User: What is the target, and where is its site?

Advisor: It is a bacterial Appr-1-p processing domain-containing protein. The site is an exposed strand edge and the neighbouring helices. All structures and binding effects here are computed, not measured.

User: Here is the target: MTTGGLLSARYVIHTVGPVWRGGEKGEPDILGSCYRNCLRLAAEKGLQSIAFPSIGTGAYGYPVEEAAPVALSAVATFLRKEKKAPGLVRFVLFNVETLRAYHEAIEVL

And the starting binder: SDVKILKEPFTDPEELIEALRKLGVDLDKLSEEDLEELVKVIEEARKKGKKPKIVVLDGVIIDIVVAEE

Folding the sequences together gives this model.
């Protein structure tokens, strides 16, 4: 599907993350897989950039402090192994609390 | 993994591009539109009195922003 002459090599992610049930039902592994699967698709399609929300941390209840390191670790692991990855990965976050969690996770990555 | 943070203010796109290259970014993987948007993010952060923070991980730009509105 194309969006006309303004088509960028960028996709907005609509994947569904896990419902948070305390963290012992495999939620971290499922969340990491969401990011890795989207990145794999982006690389296969030759996208130059991809944008994510913080998957799972809205209505599905995933705590931001738990989700941020999972998301960033999944991205880092993928980028280490995949040369065809997009040149830009963007996280578009809902609020400042989520932003803070992601910044803290970056520093220990 | 190598996390690198771009902290210096930039006045034009040529300075930003050179700094990104020094951090290991493969500029051929970036669209002109993505670069323009990145400049806007840096300028918005600067207008709010904050130092812009651009994260580079294994040659890929990681851009973390709060949605407007």
């Amino acid at each position: 599907m194309t969006t006309g002459g303004l088509l960028s090599a960028r996709y907005v992610i609509h994947t569904v993350g896990p419902v948070w049930r305390g963290g012992e039902k495999g939620e971290p592994d499922i969340l990491g897989s969401c990011y890795r699967n989207c990145l794999r698709l982006a690389a296969e399609k030759g996208l130059q950039s991809i944008a994510f929300p913080s998957i799972g941390t809205g209505a599905y209840g995933y705590p931001v402090e738990e989700a941020a390191p999972v998301a960033l670790s999944a991205v880092a692991t993928f980028l280490r192994k995949e040369k065809k990855a997009p040149g830009l990965v963007r996280f578009v976050l809902f609020n400042v609390e989520t932003l803070r969690a992601y910044h803290e996770a970056i520093e220990v990555l | 993994s190598d996390v690198k943070i771009l902290k210096e203010p930039f006045t034009d796109p040529e300075e930003l591009i050179e700094a990104l290259r020094k951090l290991g970014v493969d500029l051929d993987k970036l669209s002109e539109e993505d670069l323009e948007e990145l400049v806007k993010v840096i300028e918005e952060a600067r207008k709010k009195g904050k130092k812009p923070k651009i994260v580079v991980l294994d040659g890929v730009i990681i851009d973390i922003v709060v949605a407007e509105e």

How do they meet?

Advisor: The binder's second strand pairs with the target's backbone from Gly87 to Leu93. Below, mutated residues are the binder's, and their partners the target's.

User: Do leucine in place of Val3 and tryptophan in place of Asp34 improve affinity?

Advisor: Loop residue Val3 touches Leu109; helical Asp34 bonds with the target's Arg10 and Ser49 and touches Leu88. No, predicted affinity is poorer. Leucine keeps its contact, while tryptophan lies against the target's Leu7, Ser49 and Leu88. Losing the Arg10 salt bridge may be the cost.

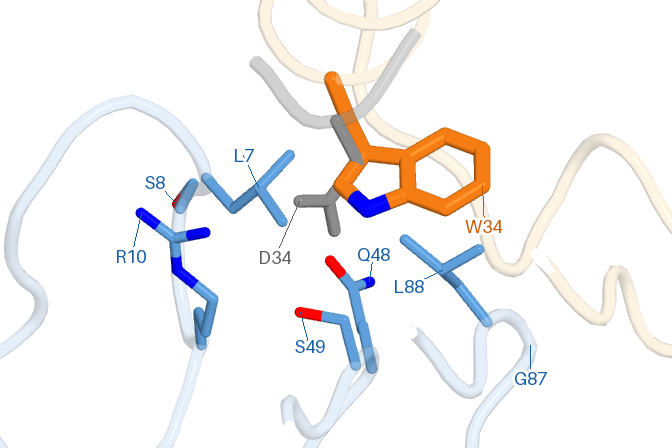
Tryptophan in place of Asp34 near Arg10 and Leu88, with the old side chain gray, the new orange and target residues blue. The close-ups each come from a single predicted structure, whose polar contacts are dashed; only those that persist from model to model count as bonds in the text.

User: Your verdict on alanine in place of Leu57 and serine in place of Asp63?

Advisor: Leu57, in the first strand, rests on Ala76 and Leu79; Asp63, in the second, salt-bridges Arg90. A large predicted hindrance. No reliable pose emerges, perhaps because hydrophobic contact and a charge pair go together.

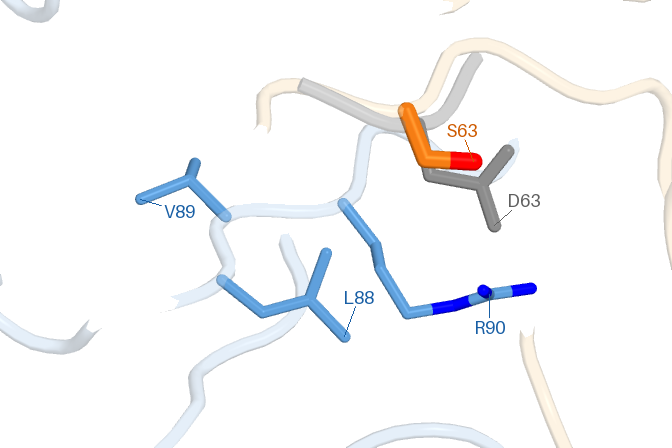
Serine in place of Asp63, near Arg90.

User: How is binding affected by leucine in place of Ile61 and valine in place of Ala67?

Advisor: Both pair with the target's strand, and Ile61 touches Leu88. Negatively, the predictions say. The pairing survives and Val67 adds contact with Val92, so the contacts don't explain it.

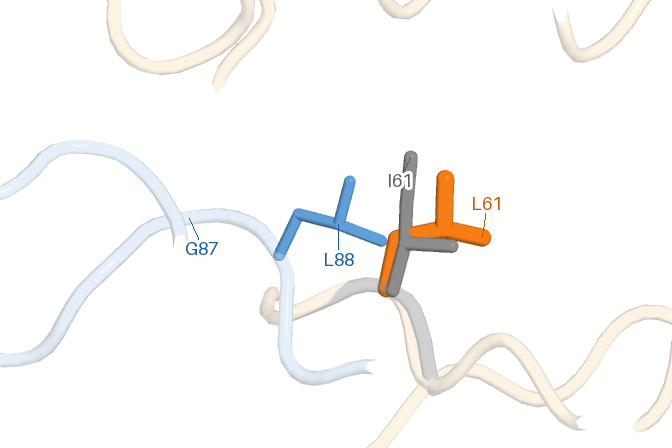
Leucine in place of Ile61, beside Gly87 and Leu88.

User: Does isoleucine in place of Leu38 improve affinity?

Advisor: This helix residue grazes Arg90. No, predicted affinity is about equal. Isoleucine grazes Leu88 instead, trading one marginal contact for another.

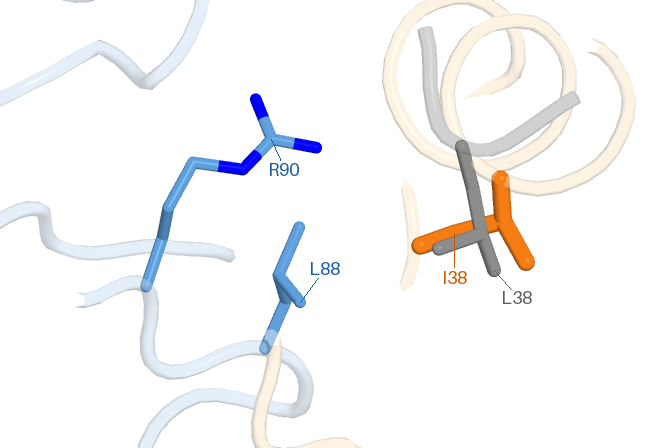
Isoleucine in place of Leu38, near Leu88 and Arg90.

User: Threonine in place of Val60 and valine in place of Ile61: help or hindrance?

Advisor: Val60 sits against Leu79, Gly87 and Leu88, with Ile61 next along the strand. A predicted help, and both enter the running best. Contacts hold, threonine's hydroxyl bonds to Pro86's backbone, and the binder's Asp2 gains a salt bridge to Arg80. Either mutation could be responsible.

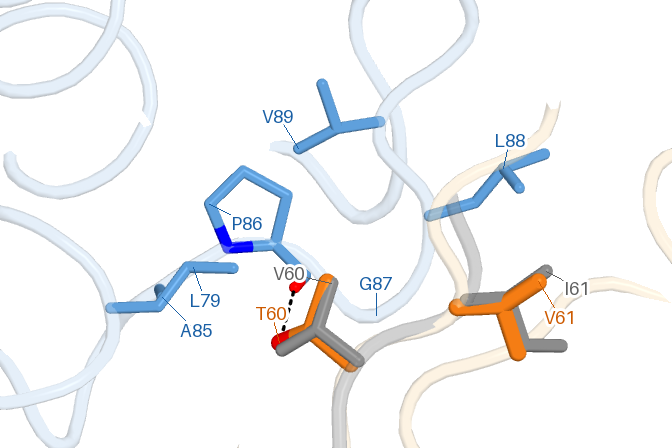
Threonine in place of Val60 and valine in place of Ile61, near Pro86 and Leu88.

User: How is binding affected by isoleucine in place of Lys29 and tyrosine in place of Leu38?

Advisor: Loop residue Lys29 hydrogen-bonds to the backbone of Lys83 and Ala85; Leu38 skims Arg90. Very negatively, by prediction, with no dependable pose. Isoleucine's side chain cannot make those bonds, and tyrosine may crowd the helix.

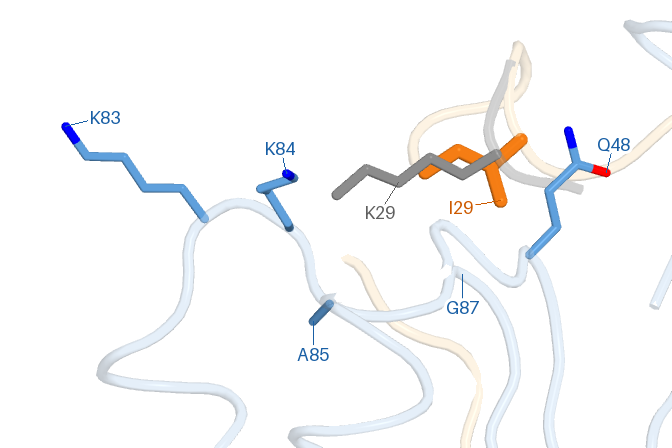
Isoleucine in place of Lys29, near Lys83 and Ala85.

User: Do aspartate in place of Glu37 and histidine in place of Val65 improve affinity?

Advisor: Helical Glu37 salt-bridges Arg90; strand residue Val65 touches Arg90 and Val92. Yes, predicted affinity is better, and both are kept. Aspartate retains the bridge, histidine touches Val92, and the binder's Lys50 and Lys51 reach Val96 and His103. The binder may seat better overall.

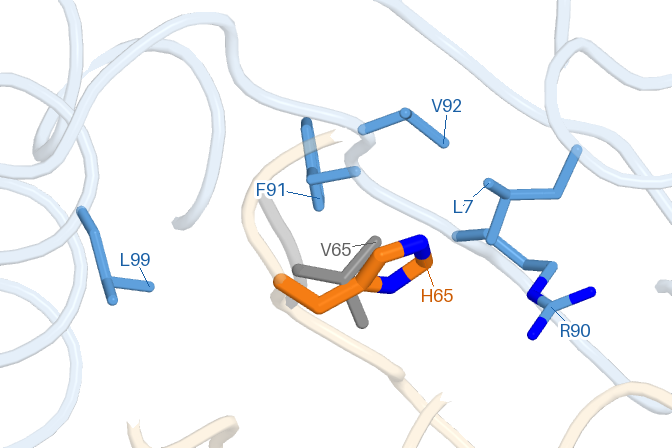
Histidine in place of Val65, near Arg90 and Val92.

User: Your verdict on aspartate in place of Leu57 and methionine in place of Ile62?

Advisor: Both touch Leu79, with Leu57 also on Ala76 and strand residue Ile62 on Phe91. A large predicted hindrance, leaving the pose uncertain. A charge probably suits this hydrophobic patch poorly.

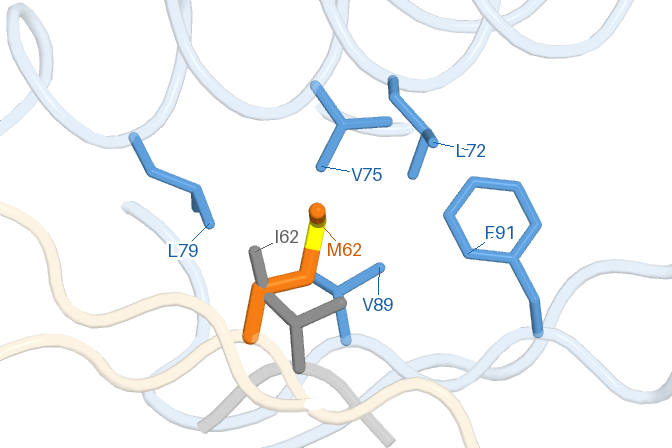
Methionine in place of Ile62, near Leu79 and Phe91.

User: How is binding affected by arginine in place of Lys53?

Advisor: From the first strand, Lys53 touches His103 and Ile106 and salt-bridges Glu107. It isn't, really, in the predictions. Arginine loses Ile106 but keeps the others, plausibly an even exchange.

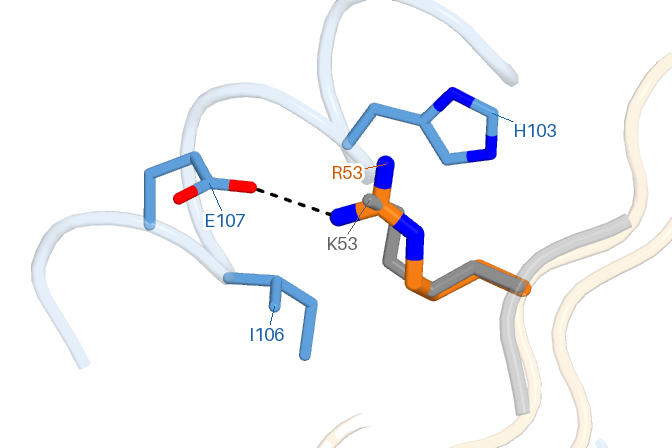
Arginine in place of Lys53, near His103 and Glu107.

User: Does leucine in place of Val66 improve affinity?

Advisor: Val66, ending the second strand, touches Asn95 and Leu99. No, computed affinity is about equal. Leucine trades Leu99 for Phe94, seemingly just relocating its contact.

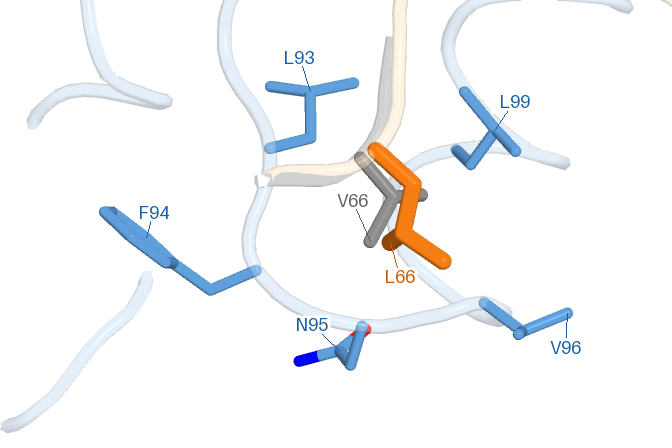
Leucine in place of Val66, near Phe94, Asn95 and Leu99.

User: Phenylalanine in place of Ile5: help or hindrance?

Advisor: This loop residue brushes Ile106. Neither, by prediction. The ring lies on Ile106 and Glu107, but the binder's Lys50 and Lys51 lose their contacts, possibly cancelling the gain.

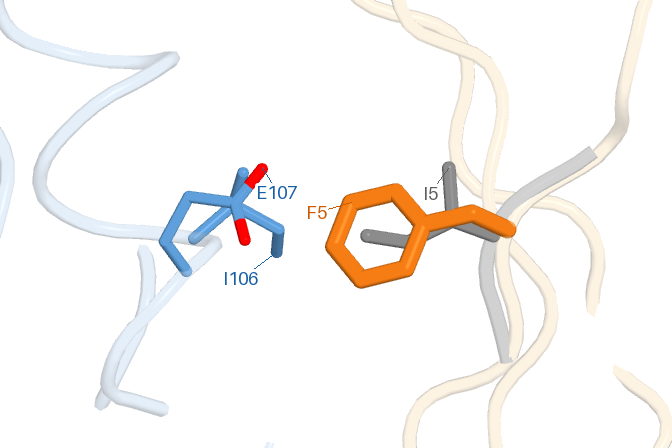
Phenylalanine in place of Ile5, near Ile106 and Glu107.

User: How is binding affected by alanine in place of Leu57 alone?

Advisor: Leu57 covers Ala76 and Leu79. Negatively, in the predictions. Alanine hardly reaches Leu79, suggesting this patch needs a larger hydrophobic side chain.

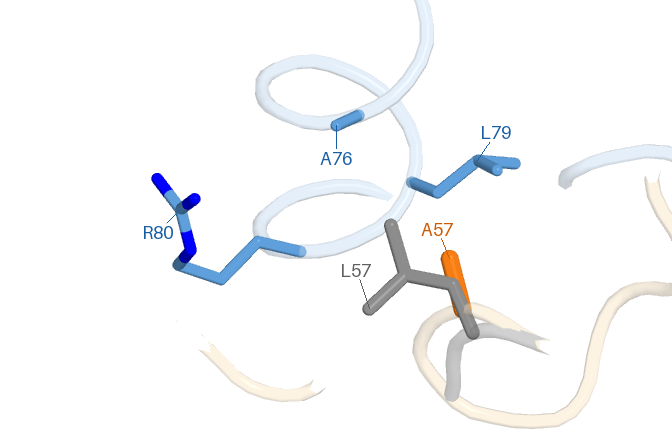
Alanine in place of Leu57, near Ala76 and Leu79.

User: Do valine in place of Asp2 and glutamate in place of Lys53 improve affinity?

Advisor: The originals salt-bridge Arg80 and Glu107, respectively. No, predicted affinity is far poorer. Both bridges vanish: valine finds no stable partner, and glutamate only skims His103 and Ile106, perhaps repelled by Glu107.

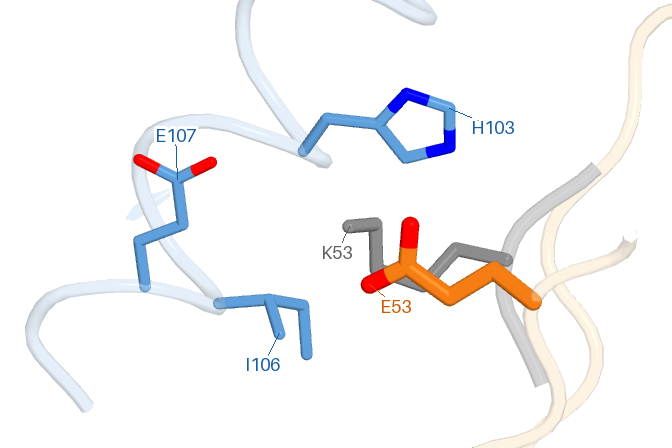
Glutamate in place of Lys53, near Ile106 and Glu107.

User: Your verdict on alanine in place of Val25?

Advisor: This loop residue has no lasting target contact. A predicted help, so it joins the running best. Alanine has none either, but the binder's Thr60 gains Leu88 and Val89, so the effect is presumably indirect.

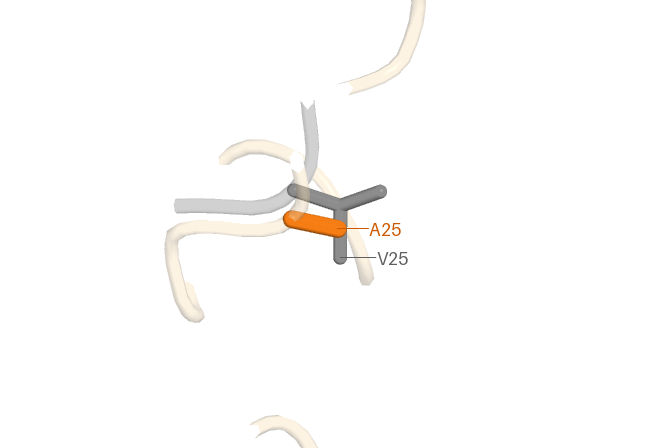
Alanine in place of Val25, with no target residue close enough to draw.

User: How is binding affected by glutamine in place of Lys53 and isoleucine in place of Val61?

Advisor: Lys53 bridges to Glu107, and Val61 touches Leu88. Hardly at all, by prediction. Isoleucine keeps valine's contacts; glutamine keeps His103 and Ile106 without the bridge, which therefore seems dispensable.

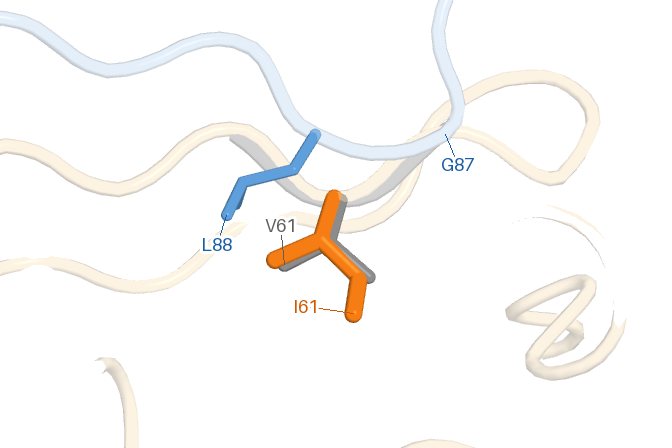
Isoleucine in place of Val61, beside Gly87 and Leu88.

User: Do tyrosine in place of Asp58 and valine in place of Thr60 improve affinity?

Advisor: Loop residue Asp58 grazes Leu79 and Arg80; Thr60 bonds to Pro86. No, expected affinity is about equal. Tyrosine covers Leu79 and hydrogen-bonds to Arg80, perhaps offsetting valine's loss of Pro86, Leu88 and Val89.

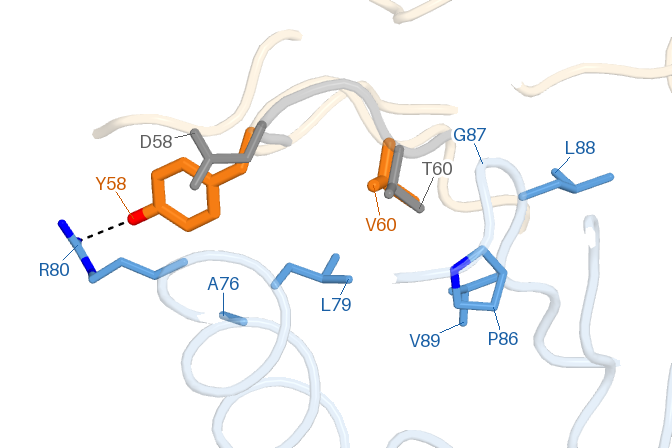
Tyrosine in place of Asp58 and valine in place of Thr60, near Arg80 and Pro86.

User: Serine in place of Glu33 and isoleucine in place of His65: help or hindrance?

Advisor: Helical Glu33 brushes the target's Arg10; His65 touches Val92. A predicted hindrance. Serine grazes the target's Ser8 and isoleucine adds Arg90, but the binder's Asp34 and Leu38 leave Leu88, suggesting an unfavorable helix shift.

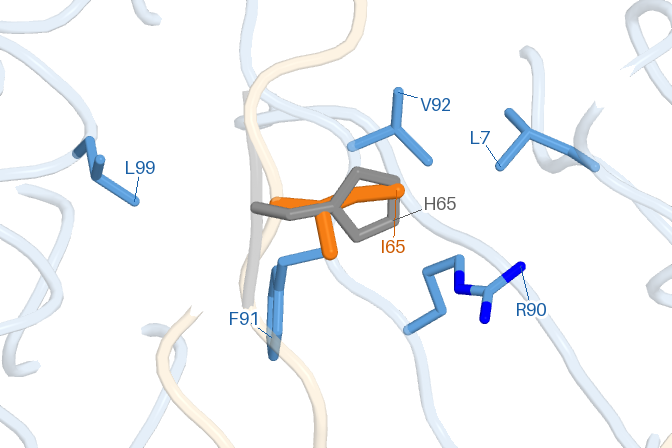
Isoleucine in place of His65, near Arg90 and Val92.

User: How is binding affected by methionine in place of Ile62 and glycine in place of Ala67?

Advisor: Ile62 touches Leu79 and Phe91; Ala67 pairs with Leu93's backbone. It isn't, really, by prediction. Methionine trades Phe91 for Val75, and glycine keeps the pairing. This tolerance points to Asp57 as the likelier problem in the earlier step with methionine.

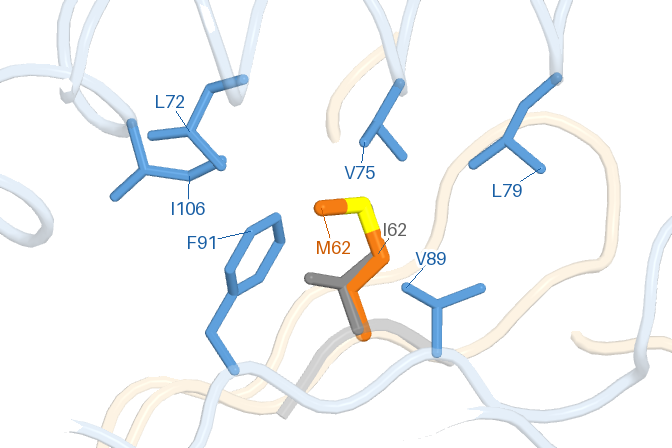
Methionine in place of Ile62, near Val75, Leu79 and Phe91.

User: Do histidine in place of Asp58 and arginine in place of Val61 improve affinity?

Advisor: Asp58 skims Leu79 and Arg80; Val61 lies against Leu88 within the strand pairing. No, predicted affinity is far poorer, with no trustworthy pose. A long, charged arginine may disrupt that pairing, though histidine could contribute.

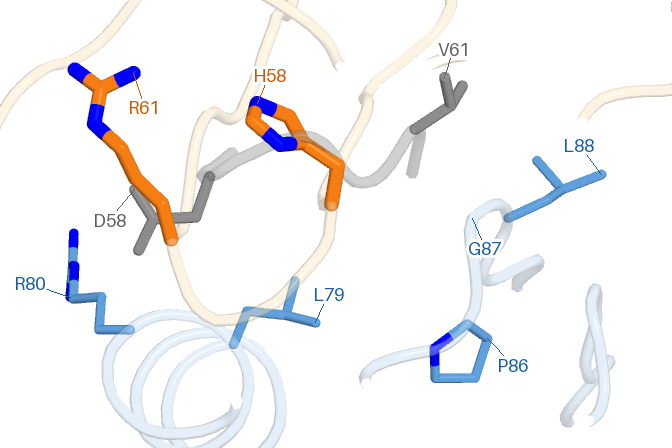
Histidine in place of Asp58 and arginine in place of Val61, laid onto the running best's pose near Arg80 and Leu88.

User: Which design is best overall?

Advisor: The one carrying Ala25, Asp37, Thr60, Val61 and His65, predicted to bind far better than the start: SDVKILKEPFTDPEELIEALRKLGADLDKLSEEDLEDLVKVIEEARKKGKKPKIVVLDGTVIDIHVAEE

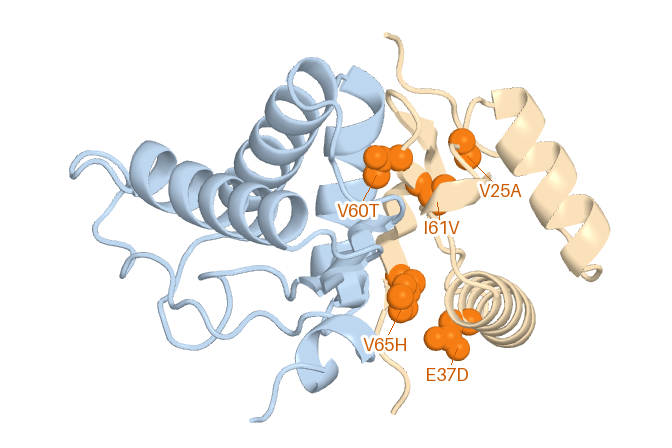
The final complex, target pale blue and binder pale orange, with changed side chains as orange spheres.

User: What does this target want from a binder?

Advisor: The predictions favor a strand, binder positions 61 to 67, paired with the target's Gly87 to Leu93. Around it they favor hydrophobic side chains: leucine at 57 on Ala76 and Leu79, valine or isoleucine at 61 on Leu88, and isoleucine or methionine at 62 on Leu79. The best design also has aspartates at 34, 37 and 63 facing the target's Arg10 and Arg90, and Lys29 and Thr60 bonding to its loop backbone. Threonine at 60 and histidine at 65 improve the predictions only as members of pairs, whereas alanine at 25 does so alone, away from the interface.

The predictions disfavor shrinking binder position 57 and, less certainly because those mutations come paired, a charge at 57 or 61, an acid at 53, or removing Lys29, Asp34 or Asp63. Extra bulk at 5 or 66 brings no predicted gain.